# Editing an antibody Fv against ribosomal protein uS17

The target was uS17, a protein of the small ribosomal subunit. The site on it combined a loop near the amino terminus with a group of strands bearing hydrophobic and charged side chains.

Target sequence: MKDNIGIDVPKPKKKCNDINCAWHGRLPIRGRIFKGIVRSTKAKKTVVVEWEYNRYVHKYERYERCKSRVSAHNPDCMHAREGDRVIIGECRPLSKTKHFVVIAVERNEGNVVKHE

Starting antibody Fv: VH: QVQLVQSGAEVKKPGASVKVSCKGSGYTFTNYAMHWVRQAPGQRLEWIGEIDPGNGDTRYNQKFKGRVTLTVDISASTAYMELSSLRSEDTAVYYCARASNFQPEDVIWGQGTLVTVSS VL: DVVMTQSPLSLPVTPGEPASISCRSSQSFLPEEAQSFLNWYLQKPGQSPQLLIYGLLNRASGVPDRFSGSGSGTDFTLKISRVEAEDVGVYYCMQNLRLPLTFGQGTKVEIK

The two are predicted to dock like this:
């Protein structure tokens, strides 16, 4: 496992054998980095990540709220679930539609079953 | 209430070492990274490094690598910063700060520790 | 390292008037990056830094709405719509995307 990936995100606590993991495999992170929320986990080792951002609109001299979605690779050490906050990083194409990988996960407390 | 309380001011001679403590209370110590930042008189804030208390993983500003060591004592909920081979340029207020990459508004700073390095 | 450069470094103001502080980064931030990783702090005299604005646009808890952030690319601005006496101190921009974390030089705001 790498000691850091050049970006200030927490290292995963778990290990994995995924070659497409930025921490445990050989997948460099290059390009865009953003924070988002997992909206779907229906595909194997893939999450749909949504984020909101504000875009300045010069015509109206104000910010407008926008949303975007991408598919991101979900290594087993991340095991991101619907509702989790994640940080994703752009990488080489992993498939036709997957150019991002989850590099950090914060568990959403509403997504954690509160059993003792 | 979340609180970071640092050890008291120190006066050191060049070449010595200093170890500053930062005790956290009111939160789960292992859930947040602990950062260290210093501020020399009249100068900008300067990031020294961070430690993950859960596993002891550290990241250092390369400027300080080789002279700084970050550690934690989980049972005491206390983080430590040790800076060796002190120089007069190391005179500064040293802060600990608890931070989260996902909830940046949760940042909490310690009160600061003045370290004076003089002959 | 990402170098953060502020101007002015000293900003004397009259209470009730607006103030504006510029921060320029040595590397460009995409909108999504600035809106997650570009922050502003206030250090009042004798105190620890306190978070004012996080992710370019968001006020920290308890921060009055007279404070606002904006910007894109390499150019970012903190505005105070009406300066009050309690706003004196040193303002810092900071980025926490790339290691090492870096701060601007600070802008000292004081009542003239």
């Amino acid at each position: 496992m790498k000691d850091n990936i050049g970006i200030d995100v927490p290292k995963p606590k778990k290990k994995c054998n995924d070659i497409n993991c930025a921490w445990h495999g050989r997948l460099p992170i290059r390009g865009r980095i953003f924070k988002g929320i997992v909206r779907s986990t229906k595909a194997k080792k893939t999450v749909v990540v949504e984020w909101e951002y504000n875009r300045y609109v010069h015509k109206y001299e104000r910010y407008e709220r926008c949303k975007s979605r991408v598919s991101a690779h979900n290594p087993d050490c991340m095991h991101a679930r619907e509702g989790d906050r994640v940080i994703i990083g752009e990488c080489r194409p992993l498939s036709k539609t997957k150019h991002f990988v989850v590099i950090a996960v914060e568990r959403n407390e509403g997504n954690v079953v509160k059993h003792e | 209430q979340v609180q970071l309380v640092q050890s008291g001011a120190e006066v050191k001679k060049p070449g010595a070492s200093v170890k500053v403590s930062c005790k956290g209370s009111g939160y789960t110590f292992t859930n947040y990274a602990m950062h260290w930042v210093r501020q020399a008189p009249g100068q900008r804030l300067e990031w020294i490094g961070e430690i993950d208390p859960g596993n002891g993983d550290t990241r250092y500003n390369q400027k300080f690598k080789g002279r700084v060591t970050l550690t934690v004592d989980i049972s005491a909920s206390t983080a430590y910063m040790e800076l060796s081979s002190l120089r007069s340029e190391d005179t500064a207020v040293y802060y600990c700060a608890r931070a989260s990459n996902f909830q940046p508004e949760d940042v909490i700073w310690g009160q600061g520790t003045l370290v004076t390095v003089s002959s | 390292d990402v170098v953060m450069t502020q101007s002015p470094l000293s900003l004397p103001v009259t209470p009730g008037e607006p103030a504006s502080i510029s921060c320029r980064s040595s590397q460009s931030f995409l909108p999504e990056e600035a809106q997650s990783f570009l922050n502003w702090y206030l250090q009042k005299p004798g105190q620890s830094p306190q978070l004012l604005i996080y992710g370019l646009l968001n006020r920290a808890s308890g921060v009055p709405d007279r404070f606002s952030g904006s910007g894109s690319g390499t150019d970012f601005t903190l505005k105070i719509s009406r300066v009050e006496a309690e706003d004196v101190g040193v303002y810092y921009c900071m980025q926490n995307l790339r290691l090492p974390l870096t701060f601007g030089q600070g802008t000292k705001v004081e009542i003239k």

Every structure and binding effect described here, however plausible, was computed rather than measured. Residues are numbered sequentially along each chain, without an antibody numbering scheme. Binder residues are labelled VH or VL, and all others belong to the target. Each trial began from the best design so far, called the incumbent, and was compared with it.

## Trial 1. VH asparagine 101 to histidine

The binder was modified by changing VH asparagine 101 to histidine, and its predicted affinity held steady. In CDR-H3, the asparagine had hydrogen-bonded to both the side chain and the backbone of target Asp8. Histidine gave up the bond to that backbone but laid its ring against Asp8, Val9 and Pro10, while its own main chain still bonded to Lys35. The added packing may have offset the lost bond. The incumbent was retained.

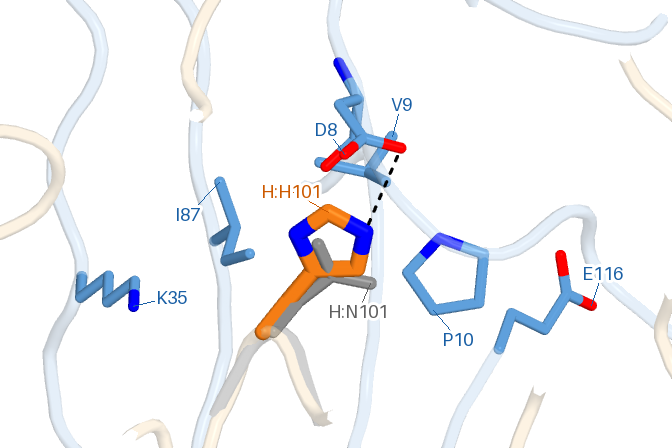
VH asparagine 101 (gray) to histidine (orange), with target residues including Asp8, Val9, Pro10 and Lys35 in blue. Here and below, any dashes link polar atoms that lie close in one sampled model; the text counts only contacts that most of the models share.

## Trial 2. VL phenylalanine 37 to tyrosine and leucine 57 to histidine

The variant combining VL phenylalanine 37 to tyrosine with VL leucine 57 to histidine behaved in the model as a severely compromised binder. The phenylalanine, in CDR-L1, had rested against target Lys35, and the leucine, in CDR-L2, against Asn54 and Tyr63. Both edits put polar groups at packing positions, but no reliable pose emerged, and neither could be blamed alone. The pair was discarded.

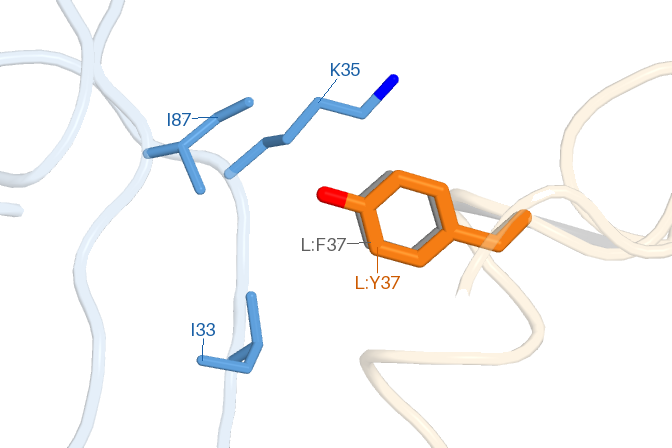
VL phenylalanine 37 to tyrosine, laid onto the earlier pose beside target Ile33, Lys35 and Ile87.

## Trial 3. VL phenylalanine 37 to leucine

For predicted binding, VL phenylalanine 37 to leucine was detrimental, and it was dropped. The variant could not be placed with confidence. Leucine preserved hydrophobicity, so the loss suggested that the broad, flat phenyl ring made a better surface for the long side chain of target Lys35.

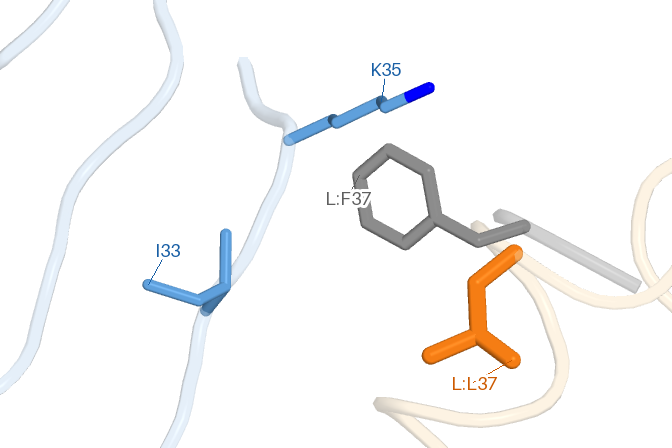
VL phenylalanine 37 to leucine, with target Ile33 and Lys35.

## Trial 4. VH aspartate 52 to glutamate and phenylalanine 102 to valine

With VH aspartate 52 to glutamate and VH phenylalanine 102 to valine, engagement with the target was predicted to remain steady. Neither acid made a lasting contact from CDR-H2. The CDR-H3 phenylalanine had lain against target Pro10, Arg85, Val86, Ile87, Ala104, Val105 and Glu106, whereas valine made a main-chain hydrogen bond to Arg65 in a different pose. The tie therefore did not show that valine could fill the ring's place, and the incumbent stayed.

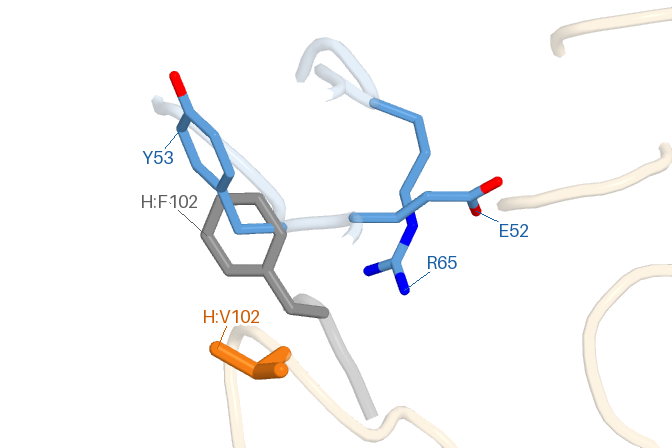
VH phenylalanine 102 to valine, with the old binder laid onto the new pose near target Glu52, Tyr53 and Arg65.

## Trial 5. VH arginine 59 to isoleucine and serine 100 to tyrosine

The model suggested that VH arginine 59 to isoleucine, together with VH serine 100 to tyrosine, greatly hindered recognition. The CDR-H2 arginine had formed a salt bridge with target Asp8 and hydrogen bonds to the backbone of Ile7 and Val9, none of which an isoleucine side chain could supply. The CDR-H3 serine had made no stable contact, although a bulky replacement might have disturbed its loop. The pose was uncertain and the effects inseparable, and both edits were rejected.

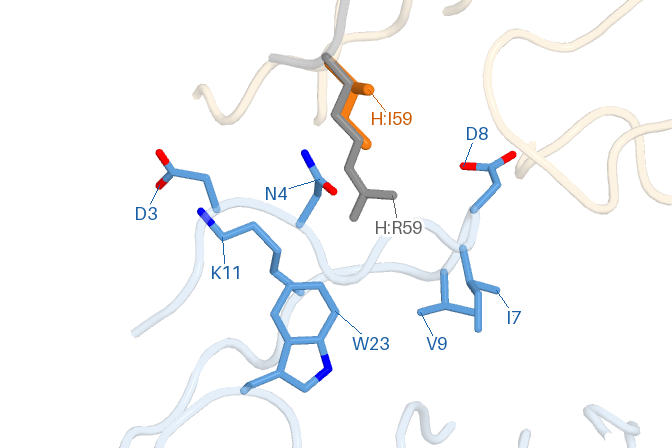
VH arginine 59 to isoleucine, laid onto the earlier pose near target Ile7, Asp8 and Val9.

## Trial 6. VL arginine 98 to glutamate

The VL arginine 98 to glutamate variant was expected to bind far more weakly than the incumbent, and was set aside. This CDR-L3 arginine had only grazed target Gly6, Ile7 and Gly31, and the variant found no convincing pose. Such light contacts did not explain the loss, though charge reversal near the acidic Asp8 might have contributed.

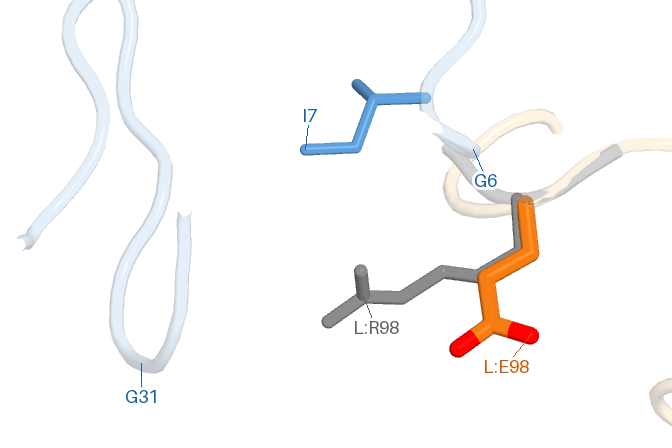
VL arginine 98 to glutamate, laid onto the earlier pose beside target Gly6, Ile7 and Gly31.

## Trial 7. VL arginine 98 to leucine

The binder was next altered through VL arginine 98 to leucine, and its computed affinity fell sharply. Again the pose was unresolved and the edit was dropped. Because an uncharged replacement also failed, repulsion of glutamate could not be the whole explanation at this position. Arginine itself seemed to contribute, perhaps through its positive charge or by supporting the loop's shape.

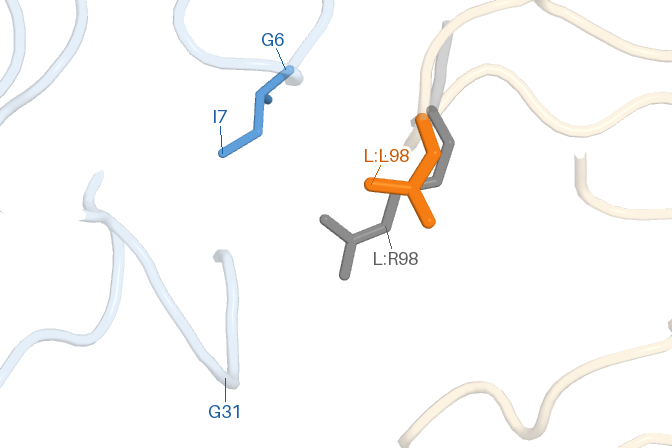
VL arginine 98 to leucine, with target Gly6, Ile7 and Gly31.

## Trial 8. VL leucine 30 to proline and leucine 101 to glutamine

The variant carrying VL leucine 30 to proline and VL leucine 101 to glutamine behaved in the model as an improved binder. In CDR-L1, proline leaned on target Arg32 as leucine had. In CDR-L3, glutamine replaced nonpolar packing against Asp8 with a hydrogen bond, while VH Asn101 lost its bond to that side chain. An amide plausibly suited the carboxylate better, and proline may have stiffened its loop, but neither edit was tested alone. Both entered the new incumbent.

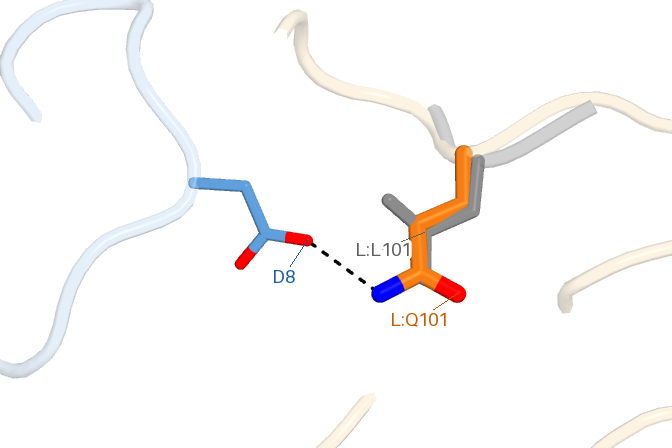
VL leucine 101 to glutamine, with target Asp8.

## Trial 9. VH asparagine 31 to alanine

For modelled binding, VH asparagine 31 to alanine was neutral. The CDR-H1 asparagine had merely brushed target Arg107 and Glu109, and alanine made no persistent contact, as befitted a peripheral position. A salt bridge appeared elsewhere, between VH Asp52 and target Lys13, without net benefit. The edit was not kept.

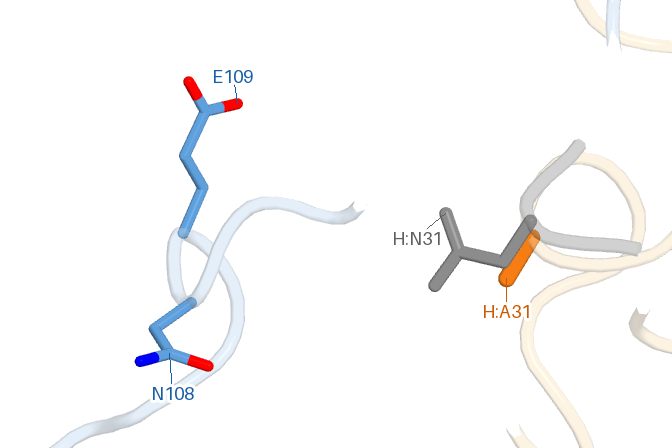
VH asparagine 31 to alanine, with target Asn108 and Glu109.

## Trial 10. VH phenylalanine 102 to tyrosine

With VH phenylalanine 102 to tyrosine, engagement was predicted to fade drastically. In the incumbent, the ring lay across target Arg85 to Ile87 and Ala104 to Glu106, and the residue's backbone bonded to Arg85. The variant had no trustworthy pose. One inference was that this largely hydrophobic patch offered neither room nor a partner for the added hydroxyl. Phenylalanine was retained.

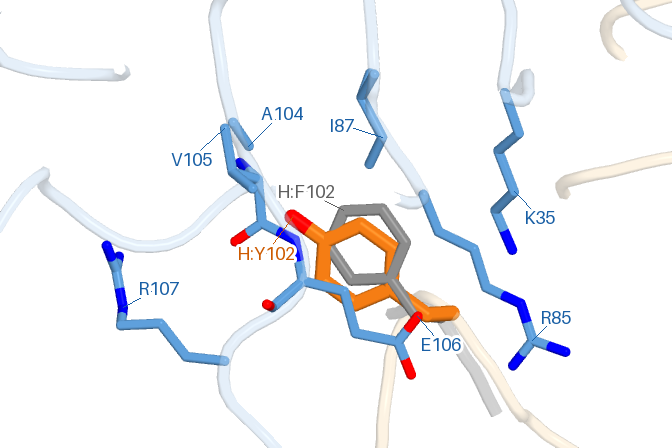
VH phenylalanine 102 to tyrosine, with target Arg85, Ile87, Ala104, Val105 and Glu106.

## Trial 11. VL asparagine 96 to serine

The model suggested that VL asparagine 96 to serine enhanced recognition. Both CDR-L3 residues scarcely reached target Asp8, so direct contact did not account for the gain. Elsewhere, VL Glu33 gained packing against target Ile33, and VL Leu97 against target Ile7. The smaller side chain may have let the VL loops settle closer. This variant became the incumbent.

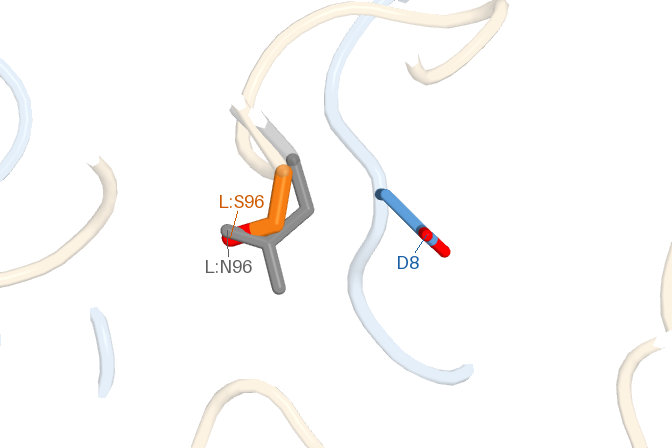
VL asparagine 96 to serine, with target Asp8.

## Trial 12. VH phenylalanine 102 to lysine and VL glutamine 101 to lysine

With VH phenylalanine 102 to lysine and VL glutamine 101 to lysine, the variant was expected to bind much more weakly than the incumbent. The first edit put a charge where the ring had covered hydrophobic residues, and the second removed the amide bonded to target Asp8. Lysine could in principle have paired with that aspartate, but no dependable pose supported the idea. The damage could not be apportioned, and both edits were discarded.

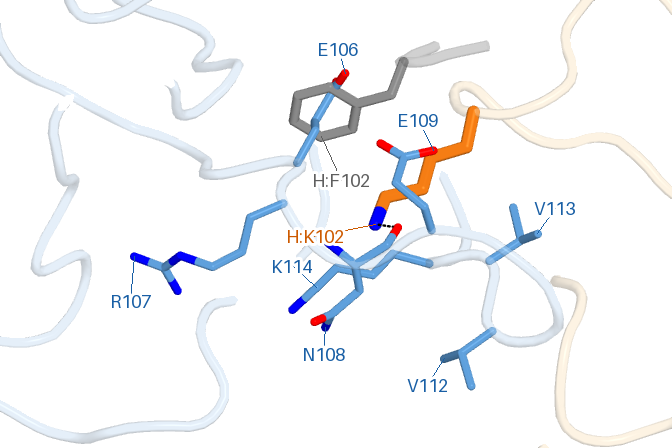
VH phenylalanine 102 to lysine, with target residues including Glu106, Arg107, Asn108 and Glu109.

## Trial 13. VL glutamate 33 to aspartate

The binder was modified through VL glutamate 33 to aspartate, and its predicted affinity dropped steeply. The CDR-L1 glutamate had lain against target Ile33 and hydrogen-bonded to its backbone. Aspartate instead formed a salt bridge with Arg62 in a different pose. Since the charge was unchanged, the reach of one extra methylene group probably mattered. Glutamate stayed.

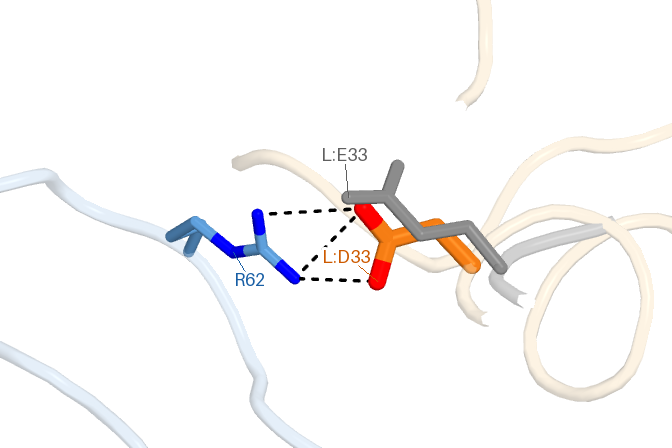
VL glutamate 33 to aspartate, with the old binder laid onto the new pose near target Arg62.

## Trial 14. VH glutamate 50 to aspartate

The VH glutamate 50 to aspartate variant behaved in the model as a binder equivalent to the incumbent. Either CDR-H2 residue placed a negative charge near target Asp8, so shortening the side chain presumably left any repulsion in place. The edit was not adopted.

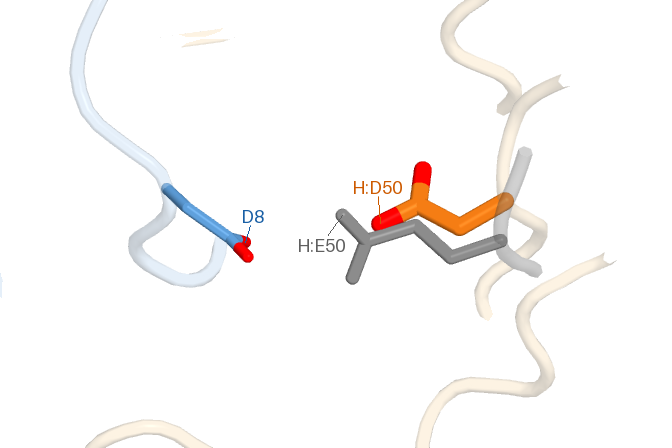
VH glutamate 50 to aspartate, with target Asp8.

## Trial 15. VH asparagine 101 to serine and phenylalanine 102 to asparagine

For predicted binding, VH asparagine 101 to serine with VH phenylalanine 102 to asparagine was strongly detrimental. Serine kept the main-chain bond to target Lys35 and exchanged the bond to the Asp8 backbone for one to Glu106. The new asparagine touched Arg85 and Glu106 and bonded to the Arg107 backbone, but lost the ring's packing against Pro10, Val86, Ile87, Ala104 and Val105.

Elsewhere, VH Arg59 gained packing against target Val9 and VL Leu99 against Asn4, while VH Asp57 lost it with Lys11 and VL Leu97 with Ile7. New polar bonds apparently failed to repay the lost hydrophobic contact, although neither edit was isolated. The incumbent stood.

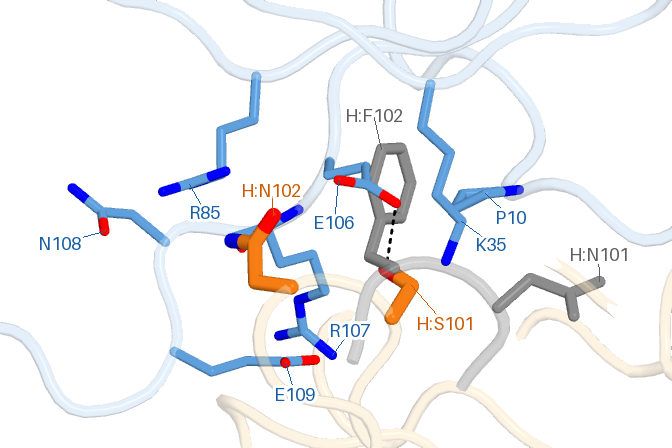
VH phenylalanine 102 to asparagine and VH asparagine 101 to serine, with target Pro10, Lys35, Arg85, Glu106 and Arg107.

## The resulting design and what the target favored

The best design came from trial 11 and carried three VL edits: leucine 30 to proline, asparagine 96 to serine and leucine 101 to glutamine. It was predicted to bind far better than the starting design, with moderate confidence in its interface.

Final sequence: VH: QVQLVQSGAEVKKPGASVKVSCKGSGYTFTNYAMHWVRQAPGQRLEWIGEIDPGNGDTRYNQKFKGRVTLTVDISASTAYMELSSLRSEDTAVYYCARASNFQPEDVIWGQGTLVTVSS VL: DVVMTQSPLSLPVTPGEPASISCRSSQSFPPEEAQSFLNWYLQKPGQSPQLLIYGLLNRASGVPDRFSGSGSGTDFTLKISRVEAEDVGVYYCMQSLRLPQTFGQGTKVEIK

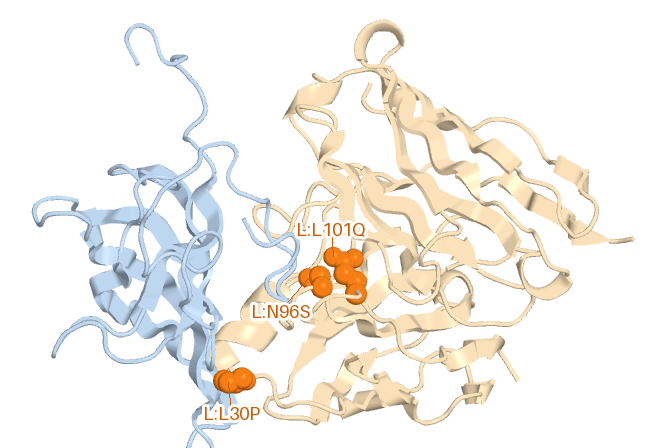
The final complex, with the target pale blue, the binder pale orange and side chains that differ from the start as orange spheres.

At the target's amino-terminal loop, the predictions favored hydrogen-bond donors around Asp8. VH Arg59 supplied a salt bridge and VL Gln101 an amide, although both positions were edited only in pairs. VH Asn101 and VL Leu97 and Leu99 held the loop's backbone. Nearby, a small serine was preferred at VL 96, and arginine at VL 98.

On the strands, the predictions favored plain phenyl rings at VH 102, against the patch around Ile87 and Val105, and at VL 37, against Ile33 and Lys35. They also favored a glutamate at VL 33, long enough to reach the target's backbone. The changes to avoid in this pose were added polarity at VH 102, loss of the ring at VL 37, a shorter acid at VL 33, and an acidic or aliphatic replacement for VL Arg98.